The target was a beta-hydroxyacyl-ACP dehydratase from a Planctomycetota bacterium.

Target sequence: MVDRAIWVSEDRLQCMGVKHCRDDEFWVKCHIPGRPIFPGVLQIEASAQLSSWLFRTRYPALGFLGFMRCDNVIFRGQVVPGDSFYMLIKEVSANPKRFVSDVQGLVNNKLVFEARVTGFAM

Starting minibinder: QSSRDYLRSMAKLMTLALNILQGLLRGASEATIEAKYAKSPDERKAFRALLRIVKREMKKNKGKSKSELAEDVVEAVMEFRNKYLARERARRQ

Computed backbone of the complex, before any changes:
Amino acid sequence: MVDRAIWVSEDRLQCMGVKHCRDDEFWVKCHIPGRPIFPGVLQIEASAQLSSWLFRTRYPALGFLGFMRCDNVIFRGQVVPGDSFYMLIKEVSANPKRFVSDVQGLVNNKLVFEARVTGFAM
Amino acid sequence: QSSRDYLRSMAKLMTLALNILQGLLRGASEATIEAKYAKSPDERKAFRALLRIVKREMKKNKGKSKSELAEDVVEAVMEFRNKYLARERARRQ
Repeated sequence: MVDRAIWVSEDRLQCMGVKHCRDDEFWVKCHIPGRPIFPGVLQIEASAQLSSWLFRTRYPALGFLGFMRCDNVIFRGQVVPGDSFYMLIKEVSANPKRFVSDVQGLVNNKLVFEARVTGFAM
Repeated sequence: QSSRDYLRSMAKLMTLALNILQGLLRGASEATIEAKYAKSPDERKAFRALLRIVKREMKKNKGKSKSELAEDVVEAVMEFRNKYLARERARRQ
């Protein structure tokens, strides 16, 4: 769901990525005609994928990493086709079996999404 | 708390840089962009630093799409911020 990891900090505890919301994507066709919106669940999924990717750059020997929980989810604005959804990730704690990351999503230079994402290695 | 404040600081810097880029791409003067987006002394200081970065990326990436250029600006701003924070930590030793 992430188009590019734009930047990763030297300590690999922070990163920024982008998802470009196209008008030919599956979720555009599945919504009520006239007002397609990039669903909040896919905003969560994209940020979880980026968070998991960042974690794996430090723990590459993991065989399986599942997403288990999100907390403090806030949607502050809508995301539509044509928008670029930027994701800022900061890993706040981790060990070889789990990570906790704070996430912020931005569109049109405004904060539209916040969450805390927890992922577990199985 | 600290992590959320950190992310909000990153977001503010990114947002200002992208507003500068959009203004320059629309042909607005630097003074007009500064007046619109940098209201406080701290914002004006940040504006001057980010303006230099944005102008450099625009010259370096001639011919790229607006989306590609925006990504390059964001990357450069994050690298600048990271180096600045590293220097501040070293100075406080």

All structures and effects on binding described here were computational predictions, and none was measured.

The L18S/E75I mutant was expected to bind more weakly than the starting design, which remained the parent. On binder helix 1, Ser18 made a hydrogen bond to the target's Asn109, but neighboring Asn19 lost its own. On helix 4, Ile75 lay against the target's Ile6 and Trp7, giving up the salt bridge from Glu75 to target Arg4. Binder Met14 also left target Tyr86. The cost could not be assigned to either swap.

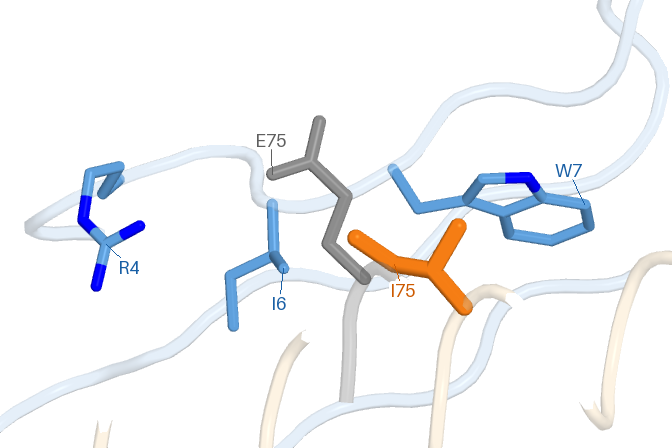
E75I beside target Arg4, Ile6 and Trp7, with the old side chain gray, the new one orange and target residues blue. Each close-up shows one of several predicted models, with close polar atoms joined by dashes; the description keeps to bonds found in a majority of the models.

The M14L/T15S/E79R mutant showed poorer predicted binding and was set aside. Leu14 still touched the target's Met16 but traded Tyr86 for Leu88, and binder Met10 lost its contact with that leucine. Ser15 preserved the threonine's hydrogen bond to the backbone of target Asn109, while Arg79 only grazed the Trp7 that Glu79 had rested on. Poorer hydrophobic packing was a plausible cause, though no swap was tested alone.

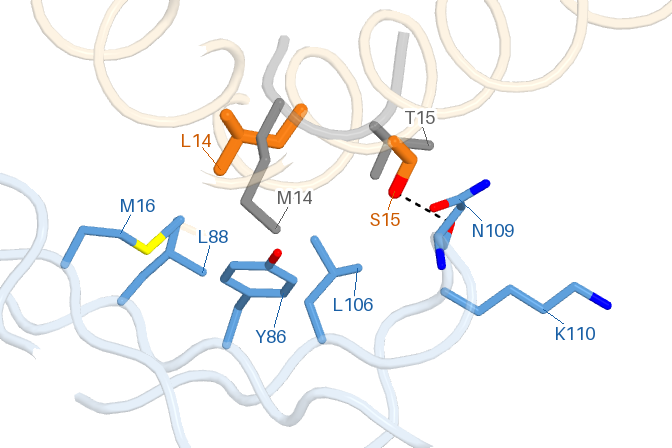
M14L and T15S with target Met16, Tyr86, Leu88 and Asn109.

Introduced into the binder, N82E gave a greatly improved predicted affinity, and this mutant became the parent. Asn82, on helix 4, had touched only the target's Trp7. The longer glutamate kept that contact, reached the loop residues Ser9 and Glu10, and accepted a hydrogen bond from the Glu10 backbone. Anchoring this loop apparently outweighed having two negative charges close together.

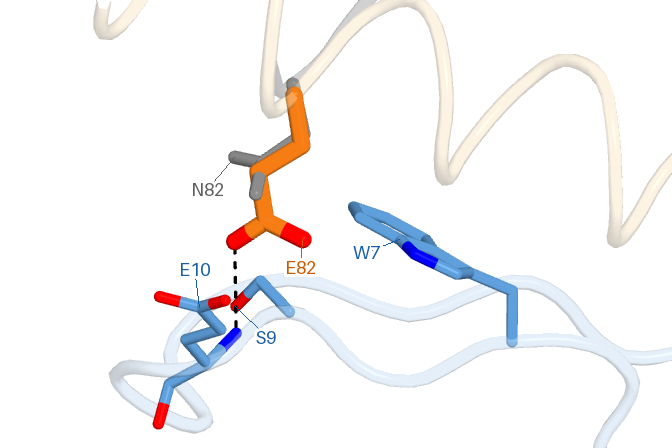
N82E with target Trp7, Ser9 and Glu10.

The N19K/E75R mutant brought no predicted gain or loss, so the parent stayed. Lys19 leaned on the target's Asn109 in place of hydrogen bonding to it. Arg75 stayed against target Ile6 and bonded to its backbone, while the salt bridges from binder positions 72 and 75 to target Arg4 disappeared. Those bridges seemed dispensable here, perhaps because the new backbone bond compensated.

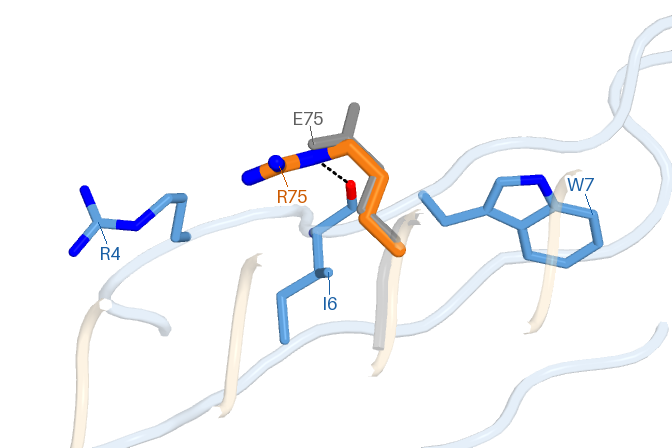
E75R with target Arg4, Ile6 and Trp7.

The L7F/L18M mutant was expected to bind more strongly than the parent, and both swaps were carried forward. Phe7 took the leucine's place on the target strands carrying Leu88, Asp102, Val103 and Gln104, though it lost touch with Ile89 and Lys90. Met18 settled against target Tyr86, whereas Leu18 had only brushed Asn109. A broad ring on the sheet and a flexible hydrophobic chain beside the tyrosine could each have helped.

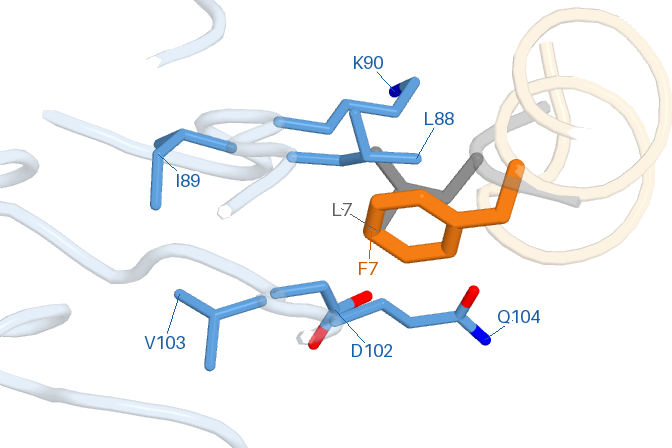
L7F among target Leu88, Ile89, Lys90, Asp102, Val103 and Gln104.

The Q22D mutant showed unchanged predicted binding and was not kept. In this parent, Gln22 on helix 1 had no lasting contact with the target, and the shorter aspartate found none either. The added charge presumably sat too far out to matter.

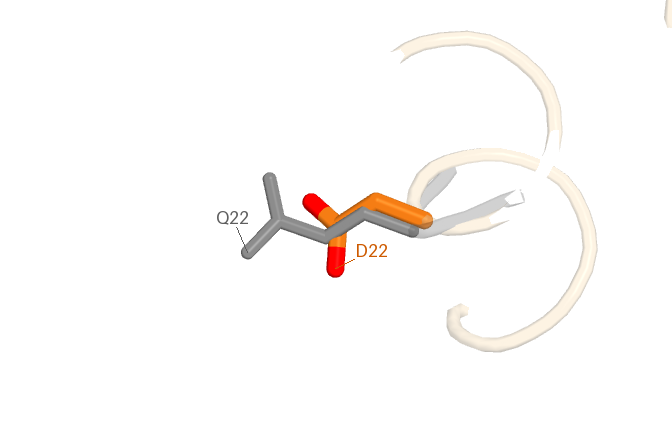
Q22D, with no target residue near enough to be drawn.

Introduced together, E68Y and D72L left the predicted affinity about level, and neither was retained. Position 68 on helix 4 only skimmed the target's Arg4, as either glutamate or tyrosine. Leu72 gave up the aspartate's salt bridge to that arginine, again suggesting that this bridge added little, as is common for exposed ion pairs.

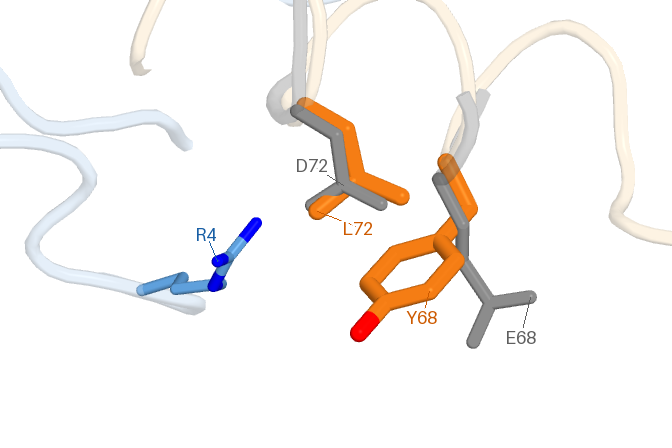
D72L and E68Y near target Arg4.

The E71D/R81K/E82P mutant was a clear drop, predicted to bind far worse. The shorter Asp71 kept a hydrogen bond to the target's His20 and added one to Tyr86, but lost the salt bridge to Arg4 and the contact with Val18. Lys81 newly reached target Trp7 and Gln14. Pro82, a residue that tends to disrupt helices, surrendered all of the glutamate's contacts. Losing that loop anchor probably hurt, although the swap at 71 may have too.

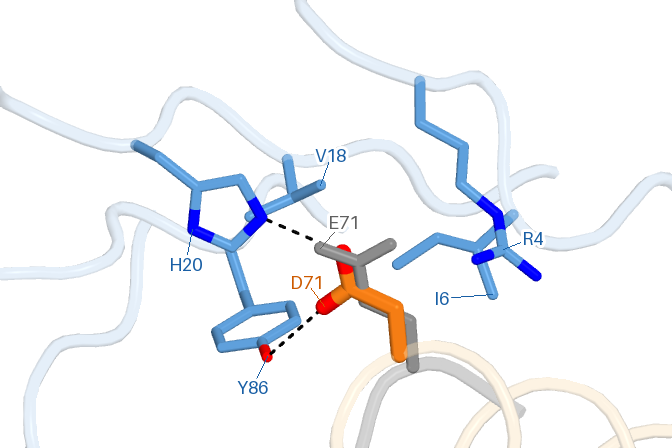
E71D with target Arg4, Ile6, Val18, His20 and Tyr86.

The S67R mutant was expected to bind on par with the parent, which stayed in place. Ser67 on helix 4 had hardly reached the target's His20, whereas arginine lay against it and formed a hydrogen bond. The extra contact brought no evident benefit, possibly offset by the cost of immobilizing a long, flexible side chain.

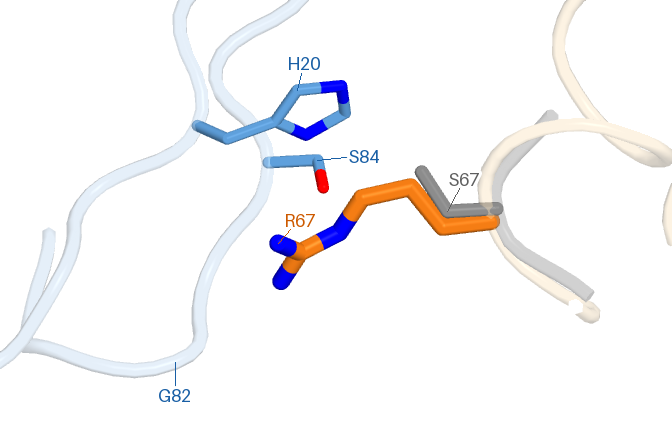
S67R with target His20, Gly82 and Ser84.

The Y6D/T15Y/S67R mutant showed better predicted binding and became the parent. Asp6 exchanged the tyrosine's contacts with target Gln14, Ile89 and Lys90 for a salt bridge to Lys90. Where Thr15 had touched only target Asn109, Tyr15 covered both Asn108 and Asn109 and hydrogen bonded to their backbone. Binder Phe7 also picked up target Ile89 and Lys90, and Arg67 again engaged His20. Since S67R alone had been neutral, the gain probably involved one or both helix 1 swaps.

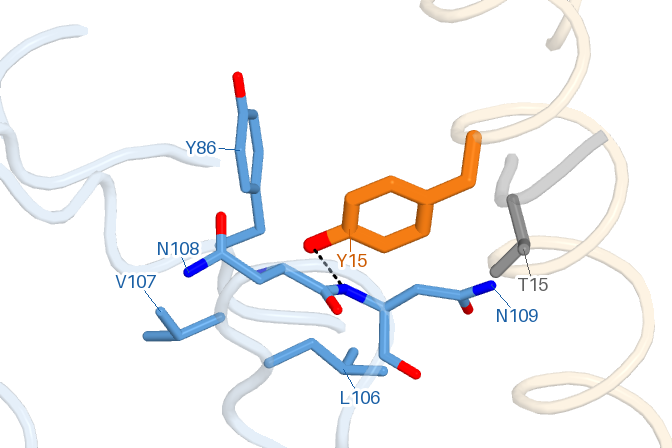
T15Y with target Tyr86, Leu106, Val107, Asn108 and Asn109.

Introduced into this parent, D5E, A70S and E79A conserved the predicted affinity and were not carried forward. Binder positions 5 and 70 made no persistent target contact before or after, and position 79 remained at the fringe of the target's Trp7. With so little contact at stake, the side chains there seemed to matter little.

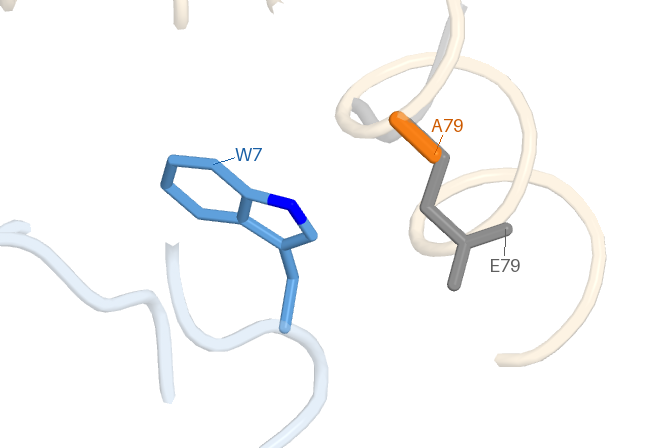
E79A near target Trp7.

The S3P/A11R/E79A mutant came out even in predicted binding, leaving the parent unchanged. At the start of helix 1, Pro3 replaced the serine's hydrogen bond to target Asp102 with packing against Lys90 and Val92. Arg11 kept the alanine's contact with target Leu106, reached Leu111 and hydrogen bonded to Gln104. Ala79 again just brushed Trp7. Binder Gln1 lost its backbone bond to target Lys90 and Met10 left target Met16, so gains and losses may have cancelled.

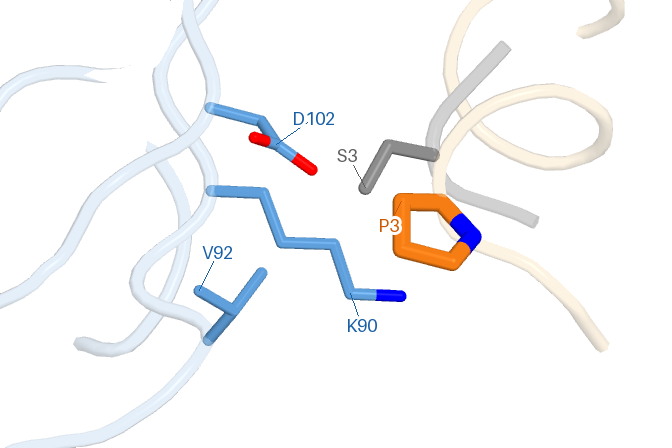
S3P with target Lys90, Val92 and Asp102.

The F7V/D72S mutant was expected to bind far more weakly than the parent and was discarded. It could not be placed reliably on the target, so its contacts were unknown. In the parent, Phe7 spanned the target strands around Leu88 and Val103, and Asp72 paired with target Arg4. That salt bridge had been lost before without harm, making F7V the likelier cause: valine covers much less surface and is less suited to a helix.

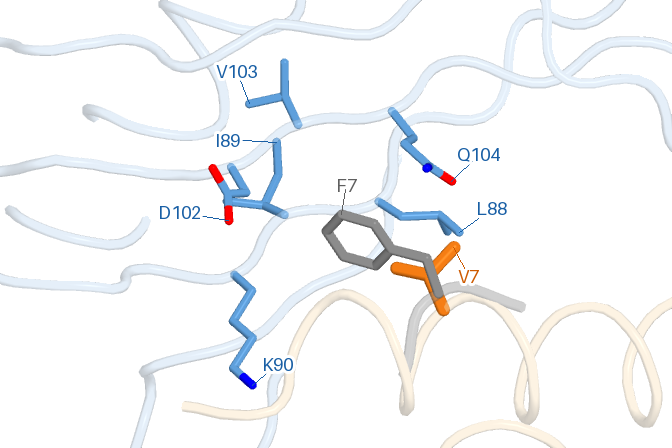
F7V, overlaid on the parent's pose, with target Leu88, Ile89, Lys90, Asp102, Val103 and Gln104.

The E71D/E75I mutant showed much poorer predicted binding and was also discarded. No trustworthy binding arrangement emerged. Both parent glutamates had formed salt bridges to the target's Arg4 and touched Ile6, and Glu71 had also bonded to His20. Each swap had appeared earlier in a weaker mutant, but never alone. Because arginine had been tolerated at 75, lost charge there was an incomplete explanation, and the shorter reach at 71 may have contributed.

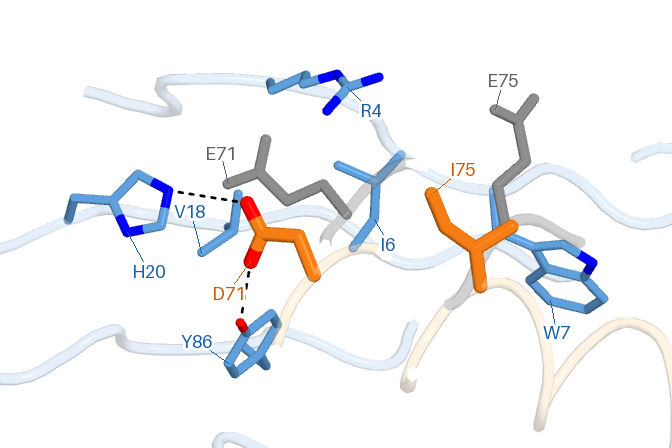
E71D and E75I with target Arg4, Ile6, Trp7, Val18, His20 and Tyr86.

Introduced alone, V74A compromised the predicted affinity, so valine stayed. Val74 on helix 4 had nestled against the target's Ile6 and Met16, which alanine could scarcely reach. The binder shifted: its Asn19 gained a hydrogen bond to target Asn109, but Gln1 and Ser3 lost theirs to target Lys90 and Asp102. The valine's bulk apparently helped seat the whole binder.

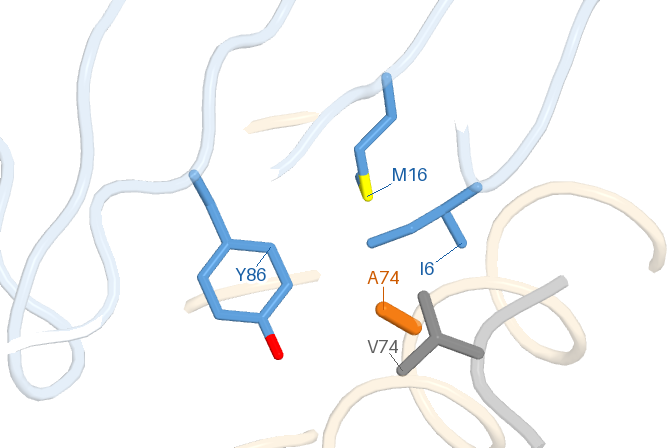
V74A with target Ile6, Met16 and Tyr86.

The A11Q mutant was neither a gain nor a loss in predicted binding and was not adopted. Gln11 stayed on the target's Leu106 and hydrogen bonded to Gln104, much as arginine had, while binder Tyr15 let go of target Asn108. The position evidently had room for a longer polar side chain without profiting from it.

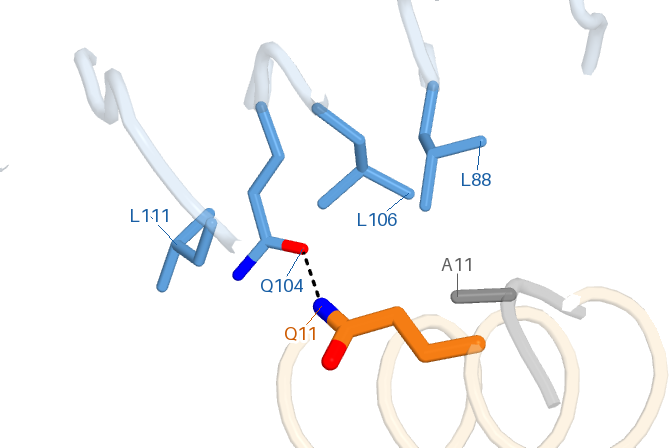
A11Q with target Leu88, Gln104, Leu106 and Leu111.

The best design carried Y6D, L7F, T15Y, L18M, S67R and N82E. It had a confidently modelled interface and was predicted to bind far better than the starting design.

Final sequence: QSSRDDFRSMAKLMYLAMNILQGLLRGASEATIEAKYAKSPDERKAFRALLRIVKREMKKNKGKSKRELAEDVVEAVMEFREKYLARERARRQ

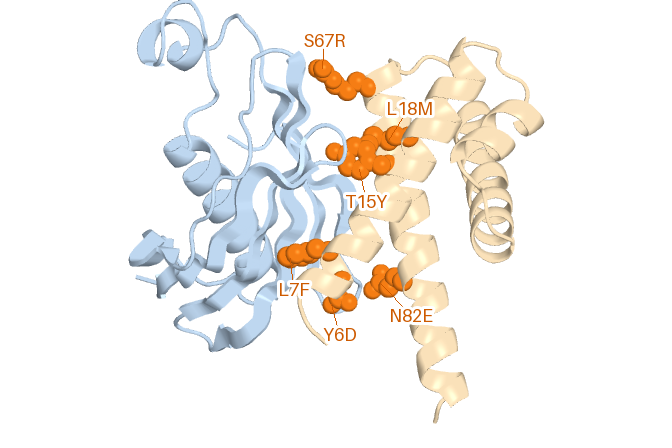
The final complex, with the target pale blue, the binder pale orange and side chains that differ from the start as orange spheres.

Overall, the predictions favored two helices laid across the target's sheet, with hydrophobic side chains in the middle and polar anchors at the edges. On binder helix 1, they favored a large hydrophobic residue at 7, best seen with Phe7 over target Leu88 and Val103, and methionines at 14 and 18 against target Tyr86. Binder Asp6 beside target Lys90 and Tyr15 on the Asn108–Asn109 loop also belonged to the preferred set. All of these preferences came from combined swaps.

On helix 4, the clearest single-swap evidence favored Glu82, reaching the backbone of target Glu10, and the bulk of Val74 against target Ile6 and Met16. Binder Met78 covered target Trp7 and Met16 but was never varied. Glutamate appeared preferable at 71, between target Arg4 and His20, as did a long polar side chain at 75.

The predictions argued against shrinking the binder's side chains at 7 or 74 and, with less certainty about the individual swaps, against Asp71, Ile75 and Pro82. Extra hydrogen bonds from binder positions 11 and 67 offered no predicted gain on their own, nor did the swaps tried at outlying positions such as 5, 22 and 70.